Researcher: The target is a bacterial plasmid stabilization protein, and the binder is an antibody Fv.

Target sequence: MLVEFIEPASLELDDAIEYYNLQSAGLGFNFFDEVLETINLISLFPAIWSPNSNNTRKAVLSKFPFNLIYTILEEKIFIIAVAHQHREPEYWIDRMKE

Starting design: VH: EVQLVESGGGLIQPGGSLRLSCAASGFLLNLVPMSWVRQAPGKGLEWVSVIDKDGKTHYADSVKGRFTISRDNSKNTLYLQMSSLRAEDTAVYYCARSFLKSLNYWGQGTMVTVSS VL: DIQMTQSPFTLSASVGDRVTITCRASQSIGNNLNWYQQKPGKAPKLLIYAADKLMSGVPSRFSGSESGTDFTLTISSLQPEDFATYYCQQDINNIITFGQGTKVEIK

The predicted pose of the binder on its target:
Amino acid sequence: MLVEFIEPASLELDDAIEYYNLQSAGLGFNFFDEVLETINLISLFPAIWSPNSNNTRKAVLSKFPFNLIYTILEEKIFIIAVAHQHREPEYWIDRMKE
Amino acid sequence: EVQLVESGGGLIQPGGSLRLSCAASGFLLNLVPMSWVRQAPGKGLEWVSVIDKDGKTHYADSVKGRFTISRDNSKNTLYLQMSSLRAEDTAVYYCARSFLKSLNYWGQGTMVTVSS
Amino acid sequence: DIQMTQSPFTLSASVGDRVTITCRASQSIGNNLNWYQQKPGKAPKLLIYAADKLMSGVPSRFSGSESGTDFTLTISSLQPEDFATYYCQQDINNIITFGQGTKVEIK
């Protein structure tokens, strides 16, 4: 199944990668690797994570305190947010308006 | 776990055509730039081509017009279509995944020999 | 086109030696230079990105530096597993160029 990032999620991904690389050289590579691995699982098993609110699902990264918020729309997966676990719940809700 | 596996190499006569494949697992290859890099026996690394996440392609001058990089996202596979092959195209061909302008994952390579 | 001129082409050294490999870009590339190690019969391995940042798991005896368009890879105390060929690489405007390589041989 095809996977795409919406622009706000792509910006959040870039910001998180930069943050981890500033904390320790190479750590952003590890973060990106786990994001890509998680998306690979989502593409193979779109329903592997339990439903969240507003027709979304929340994929939880194991090595980093981040979640991927995604939705499934007609044979395509959209990554809605790359969200630090301490962010306010559903801060991304306005992104669901198309 | 990330894995890149090249295949399709072999012996071919000058002027011939060959298609190399790179099967990716552990990630979706359309989310990152993917490159082909070659190495002639006993020689250094030479970049061949890249396809970015948006599908835009770039080629080294030495292969421009003769080689075509492509991908099939449904098979998670990268391709290099080579035509008008020359003896100087003899090399091990690697596929590689890019991140932050570096090639951070490489396959094992497939050997292409262009000889009479 | 950006050319990467790497020197020396071949270097013989003993275990424990300090090894220095240089790479010069034909024009400014900022810190957009990476270093790779390649052992015989194996694919290259990324060691250093952004001129001086070590990849995870790379031993601290490896370091990179830059001065203008000159870039240096240093191995502070050569180990038996470090004899290999080393390449620099740049990526400006999606055109990738490698240096010619430096083969480090154990005396």

Where does the antibody sit?

Modeller: On a mostly helical stretch from target I17 to S43, which includes a short loop, and on the nearby strand residue V3. Target F29, F32, L36 and I39 offer a hydrophobic surface, with acidic D33 among them. Numbering runs sequentially along each chain. All structures and outcomes here are computed predictions, untested by experiment.

Researcher: Does the variant with F to L at heavy-chain position 99 and L to E at light-chain position 54 hold the target more tightly?

Modeller: Seemingly not; its predicted grip loosens. Heavy-chain F99, in CDR-H3, lies against target I17, F29 and F32. The smaller leucine keeps the phenylalanines but leaves I17 to heavy-chain L100, and heavy-chain Y105 loses its hold on target D33. Light-chain position 54 only grazes the target either way. I suspect the missing ring, though the substitutions are not separated. The starting design remains the current lead.

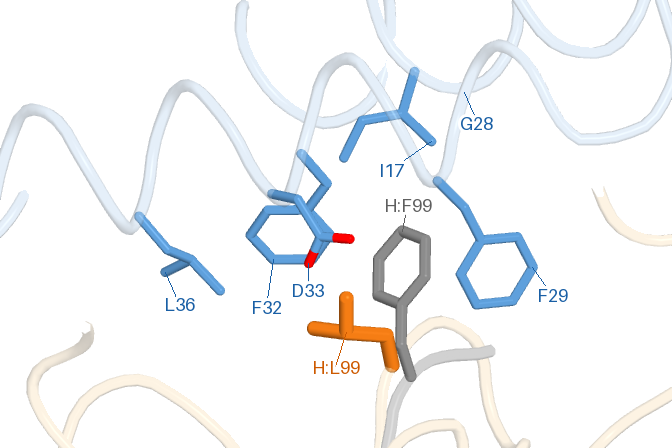
F to L at heavy-chain position 99 near target I17, F29 and F32, with the old side chain gray, the new one orange and target residues blue. These views use one predicted model apiece and draw its polar contacts as dashes; the discussion ignores those that don't recur across predictions.

Researcher: Characterise the effect on binding of L to F at heavy-chain position 31.

Modeller: Strongly unfavourable: predicted binding suffers badly. This CDR-H1 leucine rests on target L36 and I39. Phenylalanine keeps I39 but trades L36 for target V3 and F5, while heavy-chain F27 and L28 pick up target L36 and I39 respectively. The ring may be too bulky and rigid for the leucine's place on the helix.

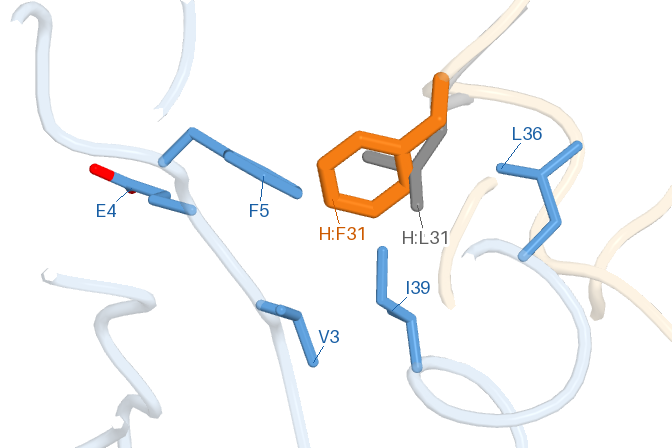
L to F at heavy-chain position 31, with target V3, F5, L36 and I39.

Researcher: Is D to E at light-chain position 91 predicted to strengthen or weaken binding?

Modeller: Neither; predicted binding stays about the same. This CDR-L3 position has no stable contact with the target whether the acid is short or long. The substitution is not kept.

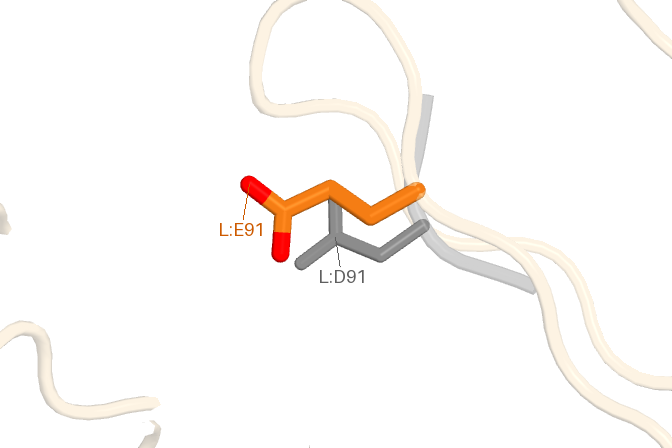
D to E at light-chain position 91, with no target residue close enough to show.

Researcher: Do R to F at heavy-chain position 97 and Y to F at heavy-chain position 105 together reduce affinity?

Modeller: Yes, predicted affinity falls sharply. In the current lead, both CDR-H3 residues engage target D33, the arginine through a salt bridge and the tyrosine through a hydrogen bond. Phenylalanine offers a carboxylate neither charge nor hydroxyl, which is a plausible cause. The variant cannot be placed reliably on the target, however, so its contacts are unknown.

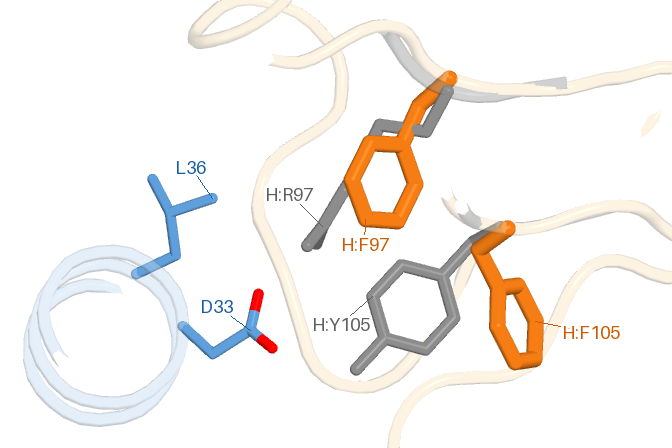
R to F at heavy-chain position 97 and Y to F at 105, overlaid on the earlier design's pose beside target D33 and L36.

Researcher: Is L to F at heavy-chain position 100, with Y to Q at light-chain position 49, likely to harm binding?

Modeller: Yes, it is predicted to be very harmful. Light-chain Y49, a framework residue, hydrogen-bonds to target N21 and the G26 backbone while leaning on G26 and F29. Glutamine retains only the F29 contact. Heavy-chain position 100 still touches target F29 and now reaches I17, which heavy-chain F99 loses. Either the lost hydrogen bonds or crowding between neighbouring rings could be responsible.

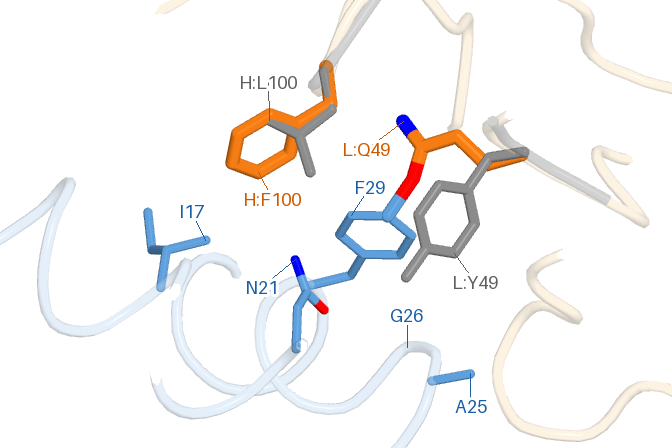
Y to Q at light-chain position 49 and L to F at heavy-chain position 100, with target I17, N21, G26 and F29.

Researcher: Does G to Q at heavy-chain position 26 give a tighter hold?

Modeller: Seemingly not; the modelled grip stays similar. Like glycine, glutamine at this CDR-H1 position only skims target L36, E37 and N40, finding no firm partner. The current lead is unchanged.

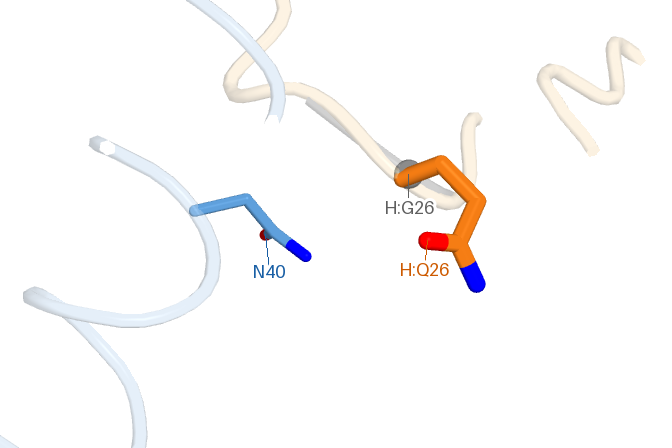
G to Q at heavy-chain position 26, beside target N40.

Researcher: Characterise the effect of S to V at heavy-chain position 98.

Modeller: Favourable: predicted binding improves, and this variant becomes the current lead. Neither residue touches the target consistently, so the contacts do not explain the gain. Branched valine might steady CDR-H3 between heavy-chain R97 and F99, but that is conjecture.

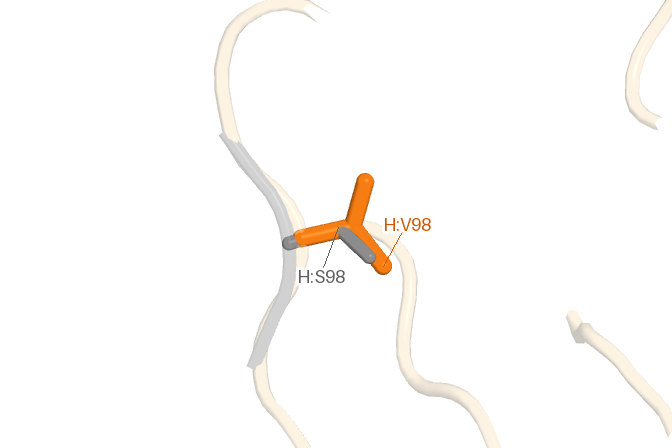
S to V at heavy-chain position 98, with no target residue near enough to draw.

Researcher: Are G to R at heavy-chain position 26 and I to T at light-chain position 92 predicted to strengthen or weaken binding?

Modeller: Together they are predicted to strengthen it, and both join the current lead. Arginine is long and positively charged, and forms a salt bridge with target E37, which glycine hardly reaches. Light-chain position 92, in CDR-L3, has no lasting target contact before or after. The bridge is the visible difference, but this pairing cannot show which substitution helps.

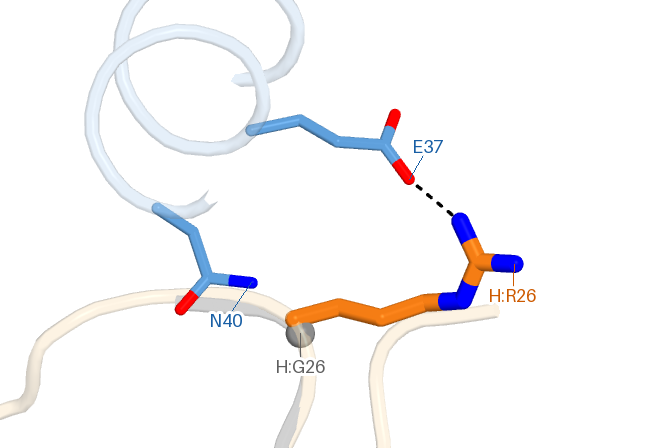
G to R at heavy-chain position 26, with target E37 and N40.

Researcher: Does S to G at heavy-chain position 102 reduce affinity?

Modeller: Yes, computed affinity drops steeply. The serine just brushes target F29, and glycine makes no stable contact. Heavy-chain L31 also loses a contact it has with target F5 in the current lead. Such small changes hardly explain so large a drop; perhaps glycine makes CDR-H3 too flexible.

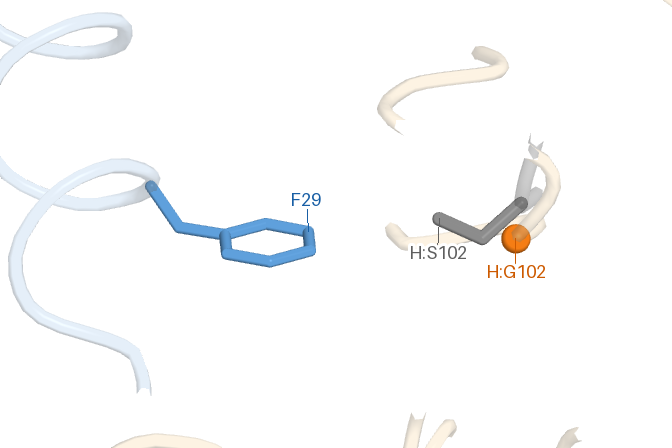
S to G at heavy-chain position 102, beside target F29.

Researcher: Is R to Y at heavy-chain position 97, with Y to H at light-chain position 49, likely to be harmful?

Modeller: Yes, a large loss of binding is expected. The new heavy-chain tyrosine hydrogen-bonds to target D33 and touches L36, but cannot replace the salt bridge. The shorter light-chain histidine keeps target F29 and loses the hydrogen bonds to N21 and G26. Heavy-chain R26 also parts from target E37. Weaker polar anchoring seems a reasonable explanation, though neither substitution can be blamed alone.

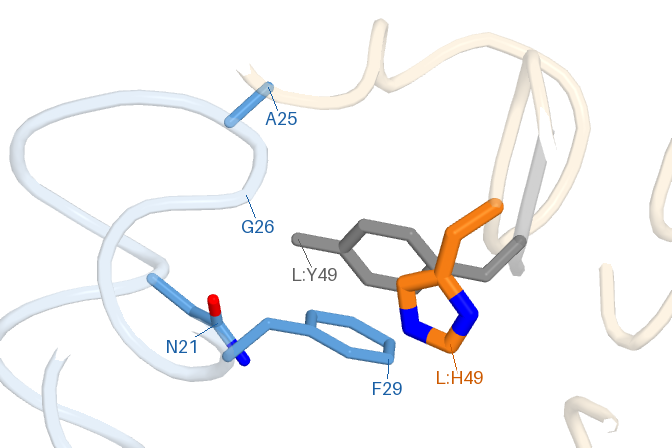
Y to H at light-chain position 49, with target N21, A25, G26 and F29.

Researcher: Does the variant with R to F at heavy-chain position 26 and Y to K at heavy-chain position 105 hold on more tightly?

Modeller: Seemingly not; its predicted grip is similar, and the current lead stands. The salt bridge to target E37 disappears, and lysine only grazes target D33, where tyrosine makes a hydrogen bond. Heavy-chain L31 and V32 also lose target F5 and L36 respectively. These contacts appear dispensable here, perhaps because heavy-chain R97 still holds target D33.

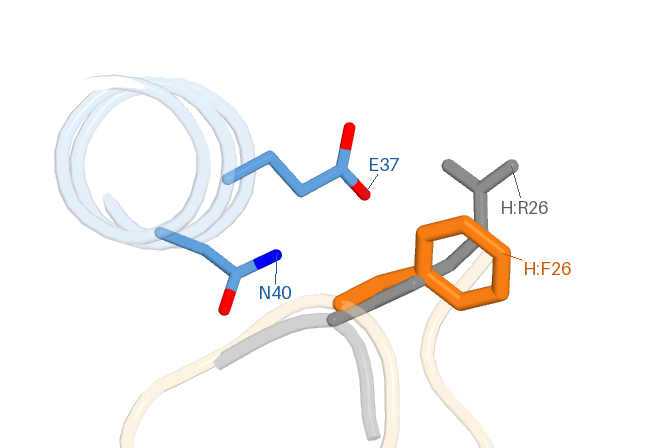
R to F at heavy-chain position 26, with target E37 and N40.

Researcher: Characterise the effect of R to F at heavy-chain position 26 alone.

Modeller: Neutral: predicted binding is essentially unaltered, so arginine stays. Phenylalanine merely skims target L36, E37 and N40, and heavy-chain L31 again leaves target F5. Since the E37 bridge can go at little cost, it may not explain the earlier gain. Comparison with the previous variant also suggests that lysine is tolerated at heavy-chain position 105.

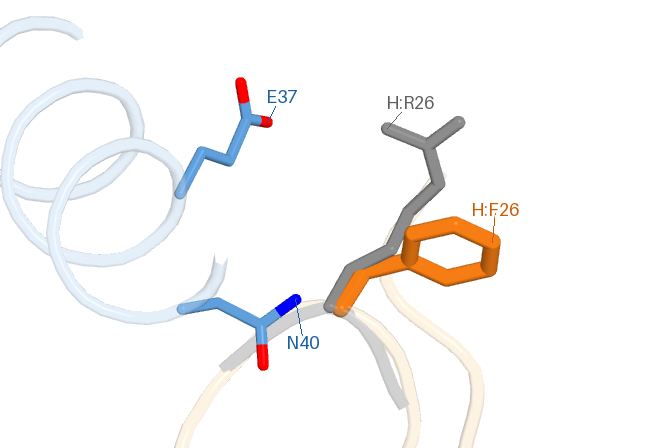
R to F at heavy-chain position 26, beside target E37 and N40.

Researcher: Is S to Q at light-chain position 56 predicted to strengthen or weaken binding?

Modeller: It is predicted to strengthen it, and the substitution enters the current lead. Serine in this CDR-L2 position scarcely reaches target N30. The longer glutamine hydrogen-bonds to target S24 and the A25 backbone, and lies along G26 and L27. Its amide probably suits the exposed polar groups of that loop. The gain comes even though heavy-chain L31 loses target F5.

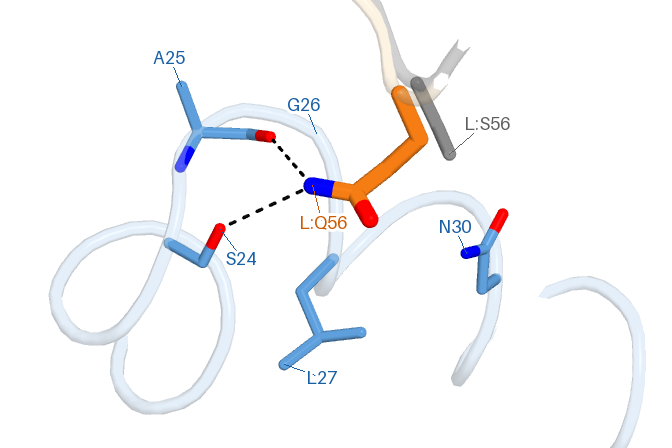
S to Q at light-chain position 56, with target S24, A25, G26, L27 and N30.

Researcher: Does L to M at heavy-chain position 31 reduce affinity?

Modeller: No, predicted affinity holds steady, and leucine is retained. Methionine exchanges target L36 and I39 for F5. Leaving L36 therefore cannot by itself explain the phenylalanine result here. A flexible hydrophobic chain may simply fit where a rigid ring does not.

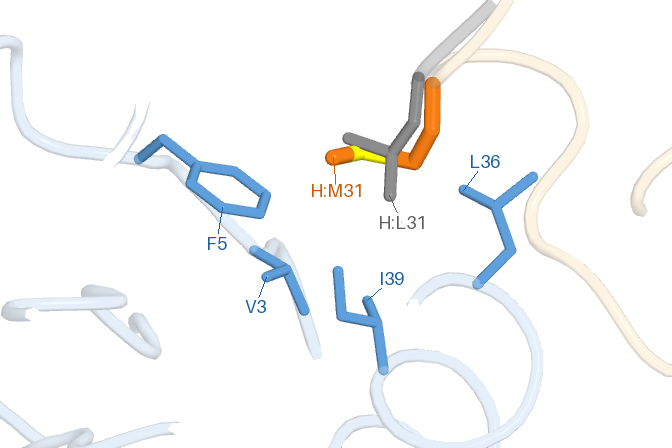
L to M at heavy-chain position 31, with target V3, F5, L36 and I39.

Researcher: Is F to Y at heavy-chain position 99, with Q to T at light-chain position 56, likely to harm binding?

Modeller: Yes, the predicted harm is large. The shorter threonine touches only target G26, giving up L27 and the hydrogen bonds to S24 and A25. Tyrosine keeps target I17, F29 and F32, but brings a hydroxyl into hydrophobic surroundings. Both changes could contribute, and their shares are unknown.

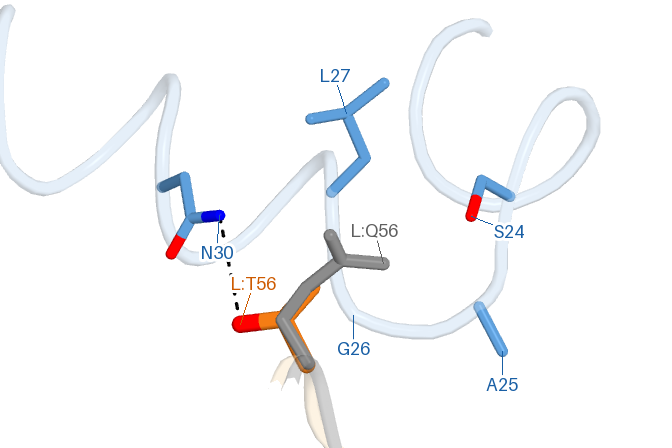
Q to T at light-chain position 56, with target S24, A25, G26 and L27.

Researcher: Which design is best overall?

Modeller: The one carrying G to R at heavy-chain position 26, S to V at heavy-chain position 98, I to T at light-chain position 92 and S to Q at light-chain position 56. It is predicted to bind far better than the starting design, with a confidently modelled interface.

Final design: VH: EVQLVESGGGLIQPGGSLRLSCAASRFLLNLVPMSWVRQAPGKGLEWVSVIDKDGKTHYADSVKGRFTISRDNSKNTLYLQMSSLRAEDTAVYYCARVFLKSLNYWGQGTMVTVSS VL: DIQMTQSPFTLSASVGDRVTITCRASQSIGNNLNWYQQKPGKAPKLLIYAADKLMQGVPSRFSGSESGTDFTLTISSLQPEDFATYYCQQDTNNIITFGQGTKVEIK

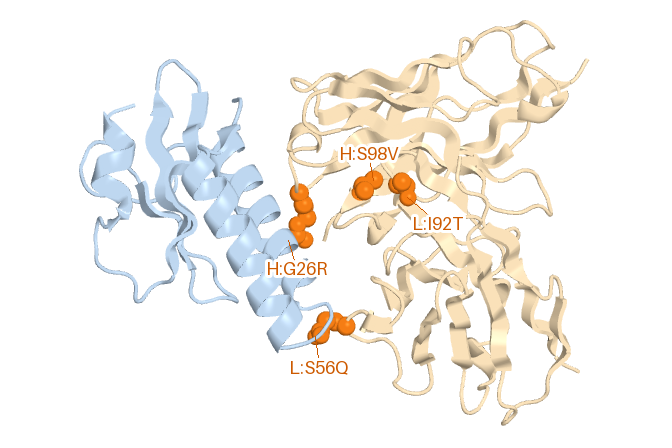
The whole final complex, with the target pale blue, the binder pale orange and side chains that differ from the start as orange spheres.

Researcher: What does this target want from a binder?

Modeller: The predictions favour a hydrophobic centre with polar anchors around it. Heavy-chain F99 covers target I17, F29 and F32, with heavy-chain L100 and light-chain M55 also against F29. Aliphatic heavy-chain L28, L31 and V32 cover target V3, L36 and I39. The favoured anchors are a positive heavy-chain R97 for target D33, an aromatic, hydrogen-bonding light-chain Y49 for target N21 and G26, and a long amide, light-chain Q56, for target S24 and A25. Of these anchors, only the glutamine is assessed alone. Valine is preferred to serine at heavy-chain position 98 despite lacking direct contact, while heavy-chain positions 26 and 105 allow some variety.

The predictions argue against phenylalanine at heavy-chain position 31 and glycine at heavy-chain position 102. Less certainly, since the evidence comes from paired substitutions, they also discourage replacing heavy-chain R97, heavy-chain F99 or light-chain Y49.